Q: The target is a DUF721 domain-containing protein from Croceimicrobium, possibly just one domain of it: MDRNNTFKLGDAIGAFLKGHQLEERFFEAILKADWRDLMGDKVADKTNDISLEKGCLILYMSSAPLRQQLRLKQSRMIDYLNQKIGRGREPIRKVLIR

The starting antibody Fv, numbered sequentially along its heavy (H:) and light (L:) chains, is: VH: QVQLVQSGAEVKKPGASVKVSCKASGYTFTDYLISWVRQAPGQGLEWMGVIDGGGNTDYAQKLQGRVTMTTDTSTSTAYMELRSLRSDDTAVYYCARDSKRGMDVWGQGTTVTVSS VL: DIQMTQSPSSLSASVGDRVTITCRASEDIGFGLSWYQQKPGKAPKLLIYAITNLQTGVPSRFSGSGSGTDFTLTISSLQPEDFATYYCQQFLVGSTFGQGTKLEIK

Computed backbone of the complex, before any changes:
Amino acid sequence: MDRNNTFKLGDAIGAFLKGHQLEERFFEAILKADWRDLMGDKVADKTNDISLEKGCLILYMSSAPLRQQLRLKQSRMIDYLNQKIGRGREPIRKVLIR
Amino acid sequence: QVQLVQSGAEVKKPGASVKVSCKASGYTFTDYLISWVRQAPGQGLEWMGVIDGGGNTDYAQKLQGRVTMTTDTSTSTAYMELRSLRSDDTAVYYCARDSKRGMDVWGQGTTVTVSS
Amino acid sequence: DIQMTQSPSSLSASVGDRVTITCRASEDIGFGLSWYQQKPGKAPKLLIYAITNLQTGVPSRFSGSGSGTDFTLTISSLQPEDFATYYCQQFLVGSTFGQGTKLEIK
Repeated sequence: MDRNNTFKLGDAIGAFLKGHQLEERFFEAILKADWRDLMGDKVADKTNDISLEKGCLILYMSSAPLRQQLRLKQSRMIDYLNQKIGRGREPIRKVLIR
Repeated sequence: QVQLVQSGAEVKKPGASVKVSCKASGYTFTDYLISWVRQAPGQGLEWMGVIDGGGNTDYAQKLQGRVTMTTDTSTSTAYMELRSLRSDDTAVYYCARDSKRGMDVWGQGTTVTVSS
Repeated sequence: DIQMTQSPSSLSASVGDRVTITCRASEDIGFGLSWYQQKPGKAPKLLIYAITNLQTGVPSRFSGSGSGTDFTLTISSLQPEDFATYYCQQFLVGSTFGQGTKLEIK
């Protein structure tokens, strides 16, 4: 009998939640590293920063016309990005364009 | 089944306006964009513009100032109005549901003839 | 505006041929490339979205490829029902169709 190898339910839930936070940081890193290849030069040149927080992709863009264009195309963009980087998951659920 | 049904053919004189309707059924109207595309006789497809469920629009630069797109969400109907008609506006006008997968459902087309 | 140029403008081919149609964008358009098929007197039909994805019900003999500014539609073995006009479309800034490629029976 292994002494003290019993895990409490709270410990398993905590490890599960920490794993999901690390997974989100992983997807965020991919989005940052691959942004130009994913979205093309025009969008990448005008993207100042990217963050992924609780399923929300936040884009900081320096072009008002491009912000308007991407807002109209949010569902296509979300579907495309999840297909390209999501590895069978849907890490992006909404987009905010600032 | 998802369906877009457009209003009937129209004959107009130069300088007039035309308003084409596009009634949607079989899906939640406000969840999708509606794009308008026209095709002059023997010519290719020309994108005219798009409208979302909130009424936000983006128009082709060539048509800016002459086109207005609207929706009536209570009847699930989109409208495209083209003003100051010219003979080169003679075309078949299509509406299409513009989804995350592109324009996946098209209306049957509305022929607009502008005769001098 | 982003210009979309298709090549060739027309093409004659036989049943069973491999057919390639190209589309070139004037700028890098990223994810926004789709392909449509149109037969005379009918509305266009979506074939491929997001460069490579087949729309539901589209035969596997159709494929899309490319990136950046250069994109290709391929029909691996042409069937009688494939004689039509094909259009590419960008949807990054507004939208623009290519001028079309008419595919005719030889």

A: Every structure and binding effect described here is a computed prediction, not a measurement.

Q: If you tried L:F91W with L:L92M in CDR-L3, what outcome for binding would you anticipate?

A: A predicted improvement, so this variant becomes the incumbent, the best design so far. L:W91 still rests against target R76, and its packing on target K73 gives way to a backbone hydrogen bond. L:M92 keeps the leucine's contacts with V43 and K73 and also reaches M39. Nearby, L:D28 gains a backbone-to-backbone bond with target D41. Fuller hydrophobic packing may outweigh the loss of the H:K100 salt bridge to D79 and the H:D58 hydrogen bond to Q69, though neither substitution can be credited alone.

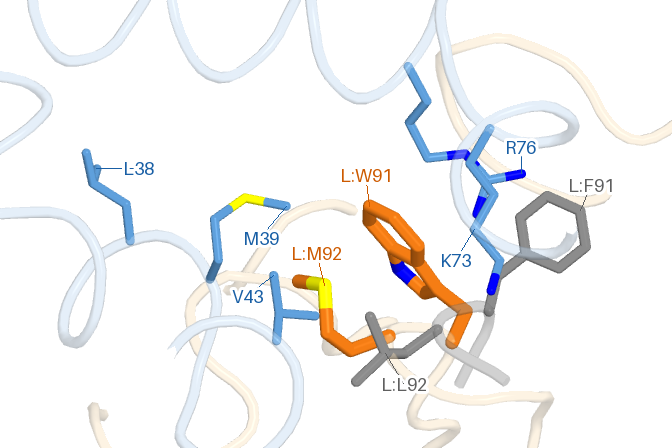
L:F91W and L:L92M near target M39, V43, K73 and R76, with old side chains gray, new ones orange and target residues blue. These views use one predicted model apiece and draw its polar contacts as dashes; the text counts only contacts that most of the models share.

Q: Characterise the effect of H:K100V, L:F31W and L:M92L together.

A: Strongly unfavourable in the prediction, and the antibody can no longer be placed reliably. In the incumbent, H:K100 lies against target S75 and D79, L:F31 against M39 and Y80, and L:M92 against M39 and V43. Leucine at L:92 merely restores the starting residue, so suspicion falls more on the bulky tryptophan or the shortened, uncharged H:100.

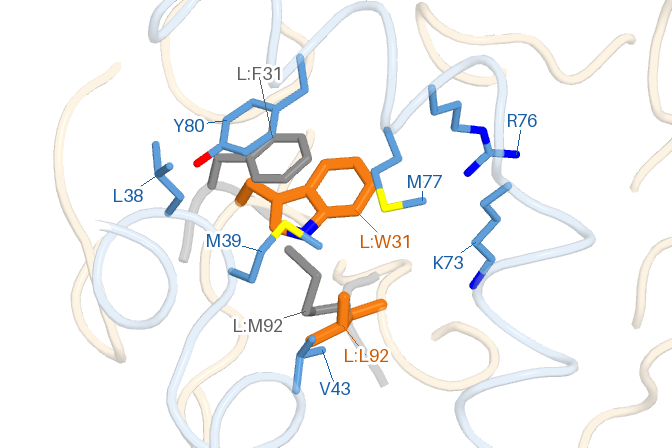
L:F31W and L:M92L near target M39, V43 and Y80.

Q: Does the L:N53L variant bind more tightly or more loosely than the incumbent?

A: More loosely, by prediction. L:N53 in CDR-L2 hydrogen-bonds to target Q83, whereas leucine can only lean against it. The backbone bond from L:D28 to target D41 also disappears. In this setting, the new packing apparently does not repay the lost polar contacts.

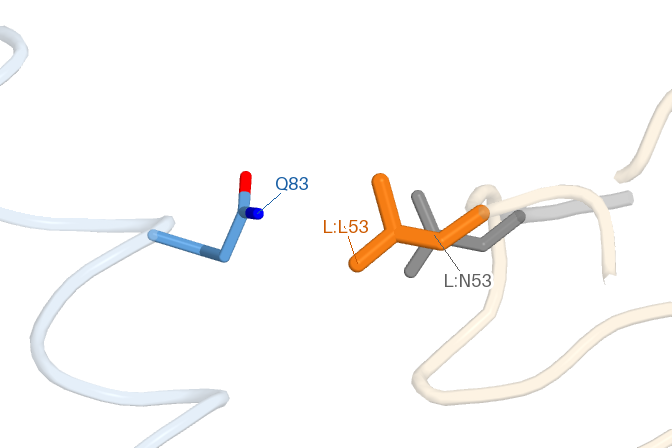
L:N53L beside target Q83.

Q: Might L:F31V with L:N53S be expected to bind more poorly?

A: No; predicted binding is similar, and the incumbent stays. Serine preserves the hydrogen bond to target Q83. Valine in CDR-L1 keeps the backbone bond to L38 and the contact with Y80, exchanging M39 for packing on L38 and K84. L:Y49 and L:A50 gain contacts with Y80 and K84 respectively, while L:D28 loses its bond to D41. The changes seem to balance.

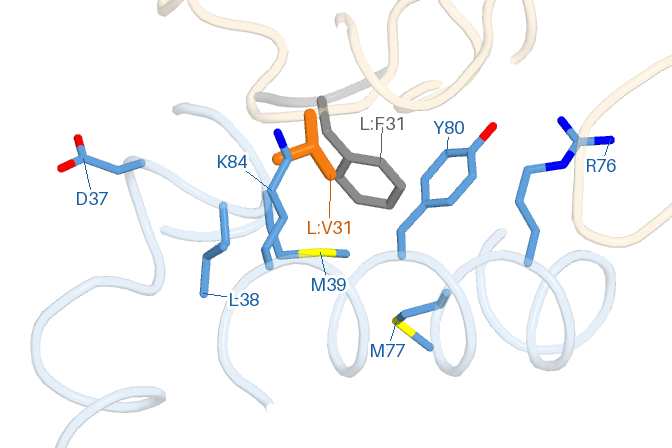
L:F31V among target L38, M39, Y80 and K84.

Q: Indicate whether H:D58S raises, lowers or preserves binding.

A: It is predicted to preserve it, and is not adopted. The CDR-H2 aspartate rests on target Q69, while serine only grazes Q69 and L72. The aspartate's hydrogen bond is already absent in the incumbent, so there is probably little left to lose.

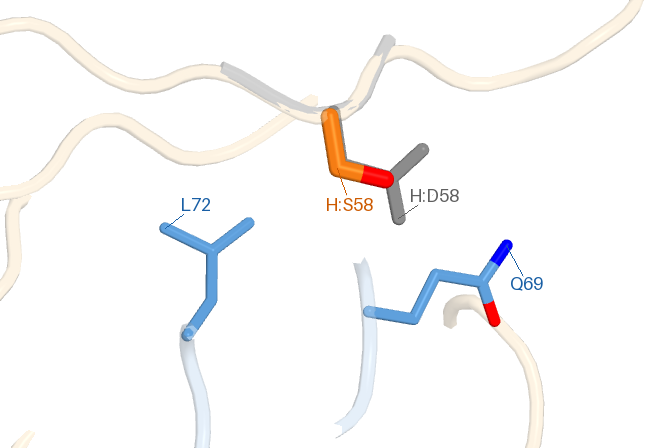
H:D58S near target Q69 and L72.

Q: Would you expect H:S99R to destabilise the complex?

A: Yes, severely: the prediction yields no dependable binding arrangement. H:S99 in CDR-H3 hydrogen-bonds to target R76 through its backbone. Arginine probably crowds this close approach, and it brings a positive charge near another.

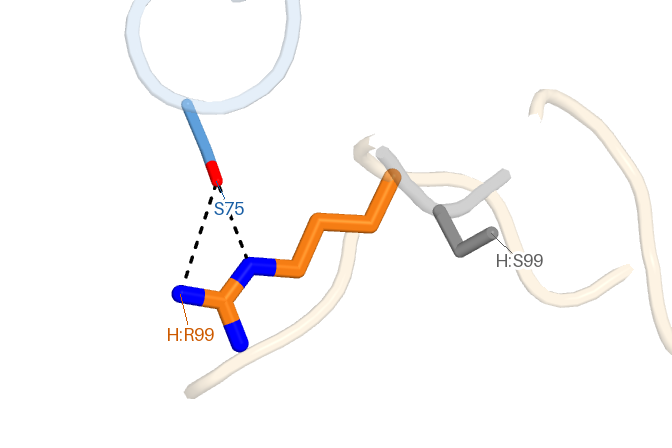
H:S99R near target S75.

Q: What would you anticipate from L:E27S with L:G94W?

A: A large predicted decline, with no settled placement on the target. Serine cannot replace the salt bridge from L:E27 to target K42. L:G94 offers its backbone to Q69, an approach that tryptophan could easily obstruct. Either change might be responsible.

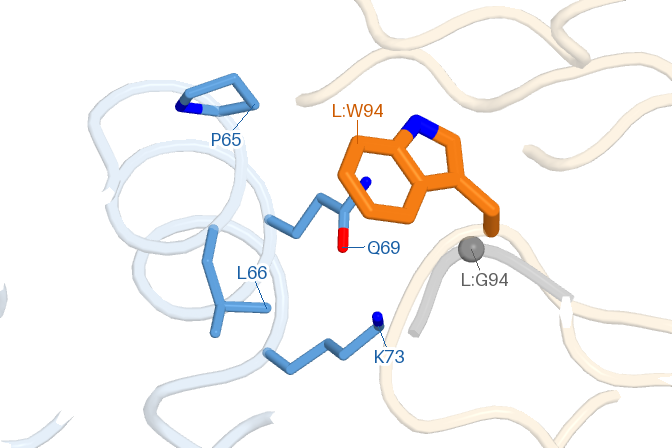
L:G94W, laid onto the earlier design's pose, near target P65, L66, Q69 and K73.

Q: How would you characterise H:L33I with L:A50V?

A: Very unfavourable: the modelled complex loses any well-defined orientation. In the incumbent, H:L33 in CDR-H1 meets target L72, and L:A50 in CDR-L2 meets Y80. Both replacements remain hydrophobic but branch right beside the backbone, so one or both may be the wrong shape for a close fit.

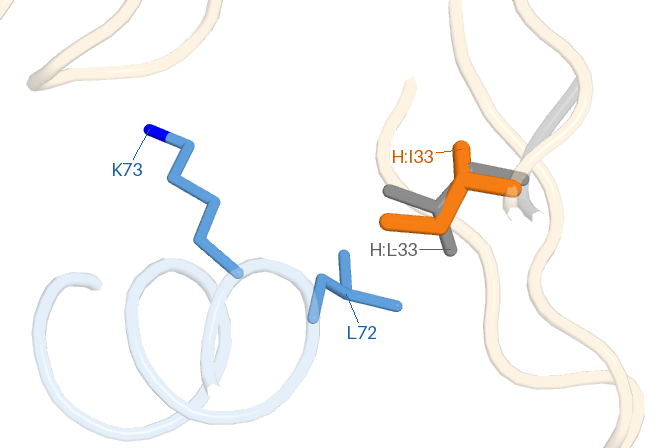
H:L33I beside target L72 and K73.

Q: Is binding tighter or looser with H:D52Y, H:D98N and L:G30A?

A: Looser in the prediction, and the antibody shifts on the target. H:N98 loses the aspartate's salt bridge to target R76 and finds no lasting partner, while H:S99 loses its backbone bond to the same arginine. H:Y52 lies on Q68 instead of L72, and L:A30 presses on M39 and Y80, where glycine only skims the surface. Releasing R76 is a plausible cost, although the added bulk could also drive the shift.

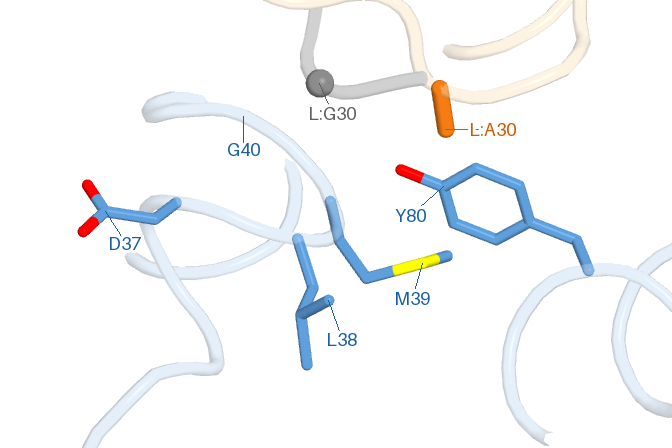
L:G30A near target L38, M39, G40 and Y80.

Q: Might H:S99G with L:T52N bind more poorly?

A: No; it is predicted to bind better, and both substitutions enter the incumbent. H:G99 retains the backbone bond to target R76, showing that this contact needs no side chain. L:N52 brushes K84, where threonine has no steady partner. Glycine may let CDR-H3 settle more comfortably, but such small contact changes do not really explain the gain.

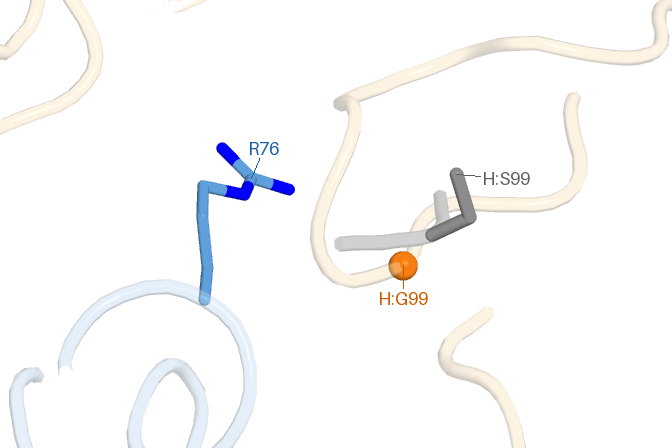
H:S99G beside target R76.

Q: Do H:V50P, L:D28R and L:G30E together raise, lower or preserve binding?

A: They lower predicted binding sharply, leaving no trustworthy structure for the complex. L:D28 sits near target D37 and D41, so arginine looks attractive on charge alone. However, L:E30 adds bulk and negative charge where glycine skirts D37 through G40, and proline may distort the strand where H:V50 grazes L72. Any benefit from the arginine is impossible to separate out.

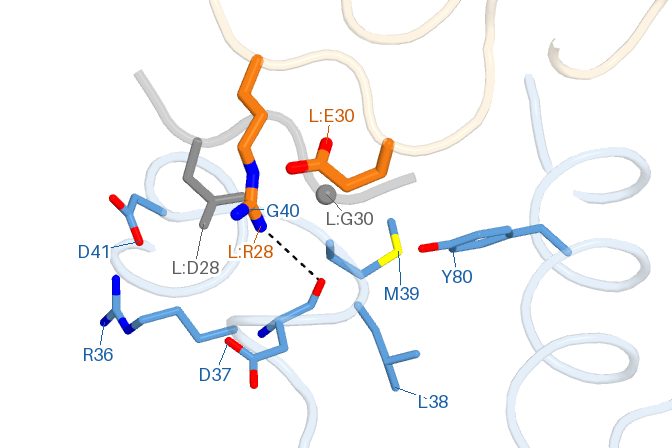
L:D28R and L:G30E near target D37, L38, M39, G40 and D41.

Q: Would you expect H:K100L with L:D28Y to destabilise the complex?

A: Yes, the predicted destabilisation is large. H:L100 leaves target D79 for S75 and R76, removing a positive charge from beside that aspartate. L:Y28 keeps the packing on G40 and D41 and the backbone pairing with D41, though L:E27 now lies near D41's like charge and L:F31 loses its packing on L38. Poorer charge matching may contribute, but the contacts hardly account for so steep a drop.

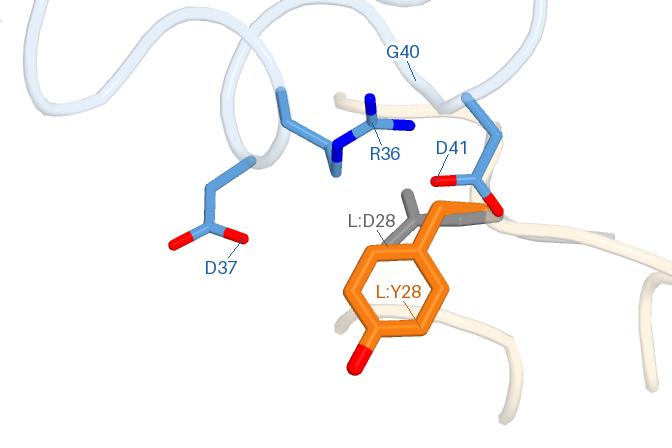
L:D28Y near target D37, G40 and D41.

Q: What outcome would you anticipate for L:G30S alone?

A: A steep predicted decline, with no reliable docking. The glycine makes only glancing contact with target D37 through G40, yet even a serine is not tolerated. CDR-L1 probably needs either the clearance or a backbone shape that favours glycine. That also fits the declines of the variants carrying alanine or glutamate here.

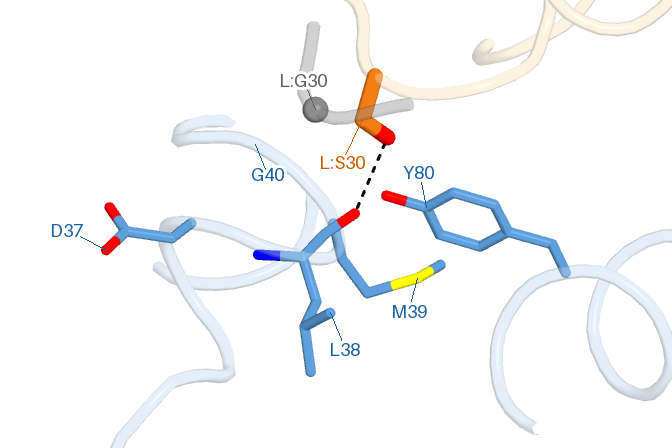
L:G30S beside target D37, L38, M39, G40 and Y80.

Q: Characterise the effect of H:T57V.

A: Neutral: predicted binding is essentially unaltered, so threonine stays. This CDR-H2 position hydrogen-bonds to target Q68 through its backbone, which the similarly shaped valine does too. The hydroxyl appears dispensable.

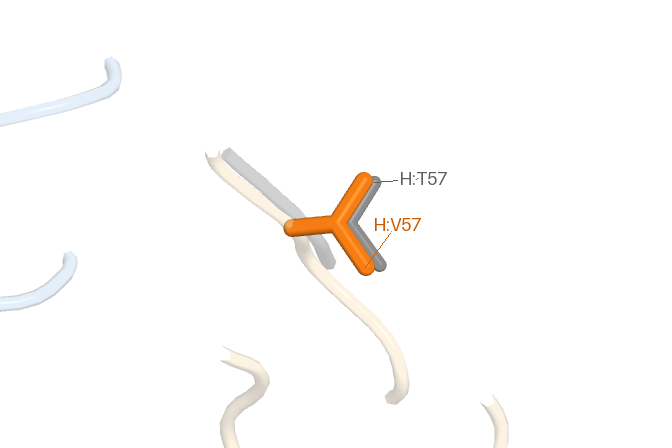
H:T57V, with no target residue close enough to be drawn.

Q: Does L:F31L bind more tightly or more loosely than the incumbent?

A: More tightly, as modelled, and it takes over as incumbent. Leucine keeps the backbone bond to target L38 and the packing on L38 and Y80, and adds K84. L:Y49 also comes to rest on Y80. A branched aliphatic chain may fit here better than a flat ring. Valine makes similar contacts with no net gain when paired with L:N53S, so leucine's extra reach may matter.

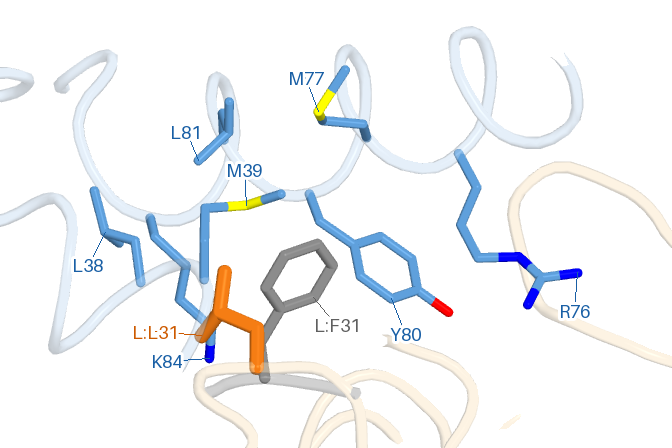
L:F31L among target L38, Y80 and K84.

Q: Might L:Y49Q with L:M92Q be expected to bind more poorly?

A: Yes, far poorer binding is expected. The framework residue L:Y49 packs against target Y80, whereas glutamine only grazes R76. L:Q92 keeps M39 and forms hydrogen bonds to Y80, K73 and the backbone of L38, but gives up V43. L:A50 also loses Y80, and L:W91 its packing on K73. The new bonds probably cannot pay for burying a polar amide and losing nonpolar contact.

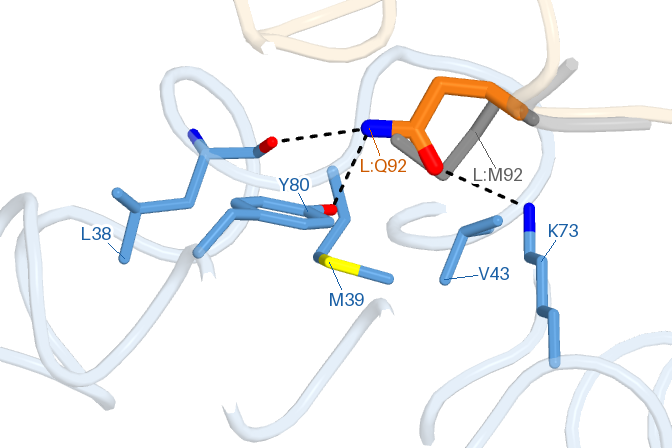
L:M92Q among target L38, M39, V43, K73 and Y80.

Q: Indicate whether H:L33P with L:G32A raises, lowers or preserves binding.

A: The pair raises predicted binding and is carried forward. H:P33 touches target L72 more lightly than leucine does, while L:A32 just reaches Y80, where glycine has no steady contact. The backbone bond of L:L31 switches from L38 to Y80, and L:E27 loses packing on K42. Both substitutions restrict backbone motion and might hold the loops ready for binding, but the contacts alone give no clear reason.

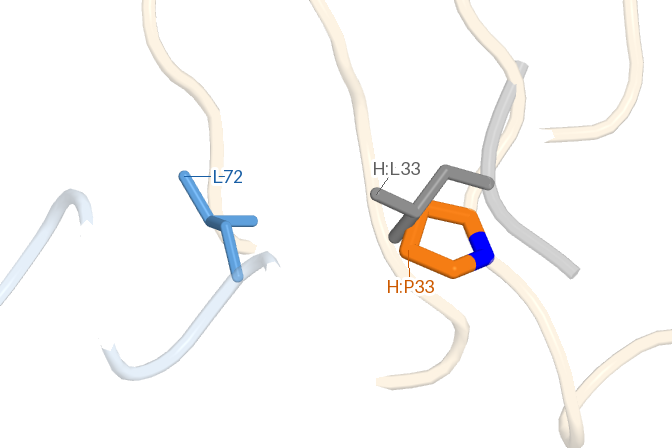
H:L33P beside target L72.

Q: Would you expect L:I51A, L:N53L and L:M92L to destabilise the complex?

A: No, the complex is predicted to be stabilised, making this the incumbent. L:51 has no steady target contact before or after. L:L53 again trades a hydrogen bond to Q83 for packing, and L:L92 keeps M39, V43 and K73 while releasing Y80. L:W91 loses packing on K73, but H:R101 gains a salt bridge to D79, which may help. L:N53L is unfavourable alone in an earlier incumbent, so either its surroundings now suit it or its companions outweigh its cost.

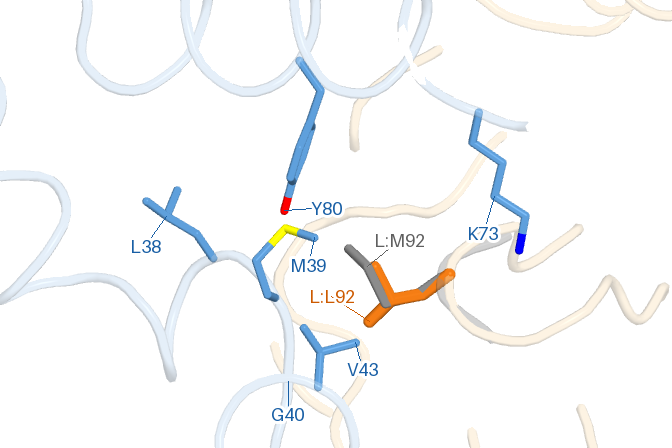
L:M92L among target M39, V43, K73 and Y80.

Q: Which design is best overall?

A: This last incumbent, which is predicted to bind far better than the start in a confidently modelled complex. It carries H:L33P, H:S99G, L:F31L, L:G32A, L:I51A, L:T52N, L:N53L and L:F91W, with L:92 back at leucine.

Its sequence is: VH: QVQLVQSGAEVKKPGASVKVSCKASGYTFTDYPISWVRQAPGQGLEWMGVIDGGGNTDYAQKLQGRVTMTTDTSTSTAYMELRSLRSDDTAVYYCARDGKRGMDVWGQGTTVTVSS VL: DIQMTQSPSSLSASVGDRVTITCRASEDIGLALSWYQQKPGKAPKLLIYAANLLQTGVPSRFSGSGSGTDFTLTISSLQPEDFATYYCQQWLVGSTFGQGTKLEIK

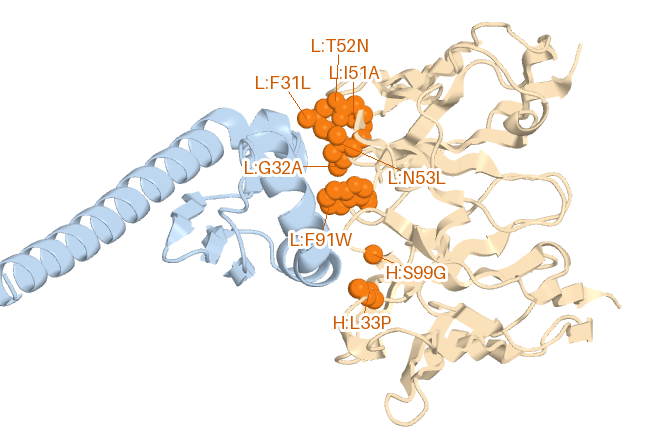
The whole final complex, with the target pale blue, the binder pale orange and side chains that differ from the start as orange spheres.

Q: What does this target want from a binder?

A: The predictions favour well-fitted nonpolar side chains on its helices: tryptophan at L:91 against target R76, M77 and Y80, leucine or methionine at L:92 against M39 and V43, and leucine at L:31 against Y80 and K84. Around these, they favour keeping complementary charges, with H:D98 facing R76, H:K100 and H:R101 near D79, and L:E27 facing K42. Most of those preferences rest on combined substitutions.

Close backbone approaches favour small residues. The clearest cases are glycine at L:30 and glycine or serine at H:99, with weaker evidence for L:G94 and L:A50. H:57 and H:58 tolerate modest changes, and the preference at L:53 may depend on its neighbours. The predictions argue against crowding the tight positions, removing the charged partners, or replacing hydrophobic packing with polar groups, even when those add hydrogen bonds.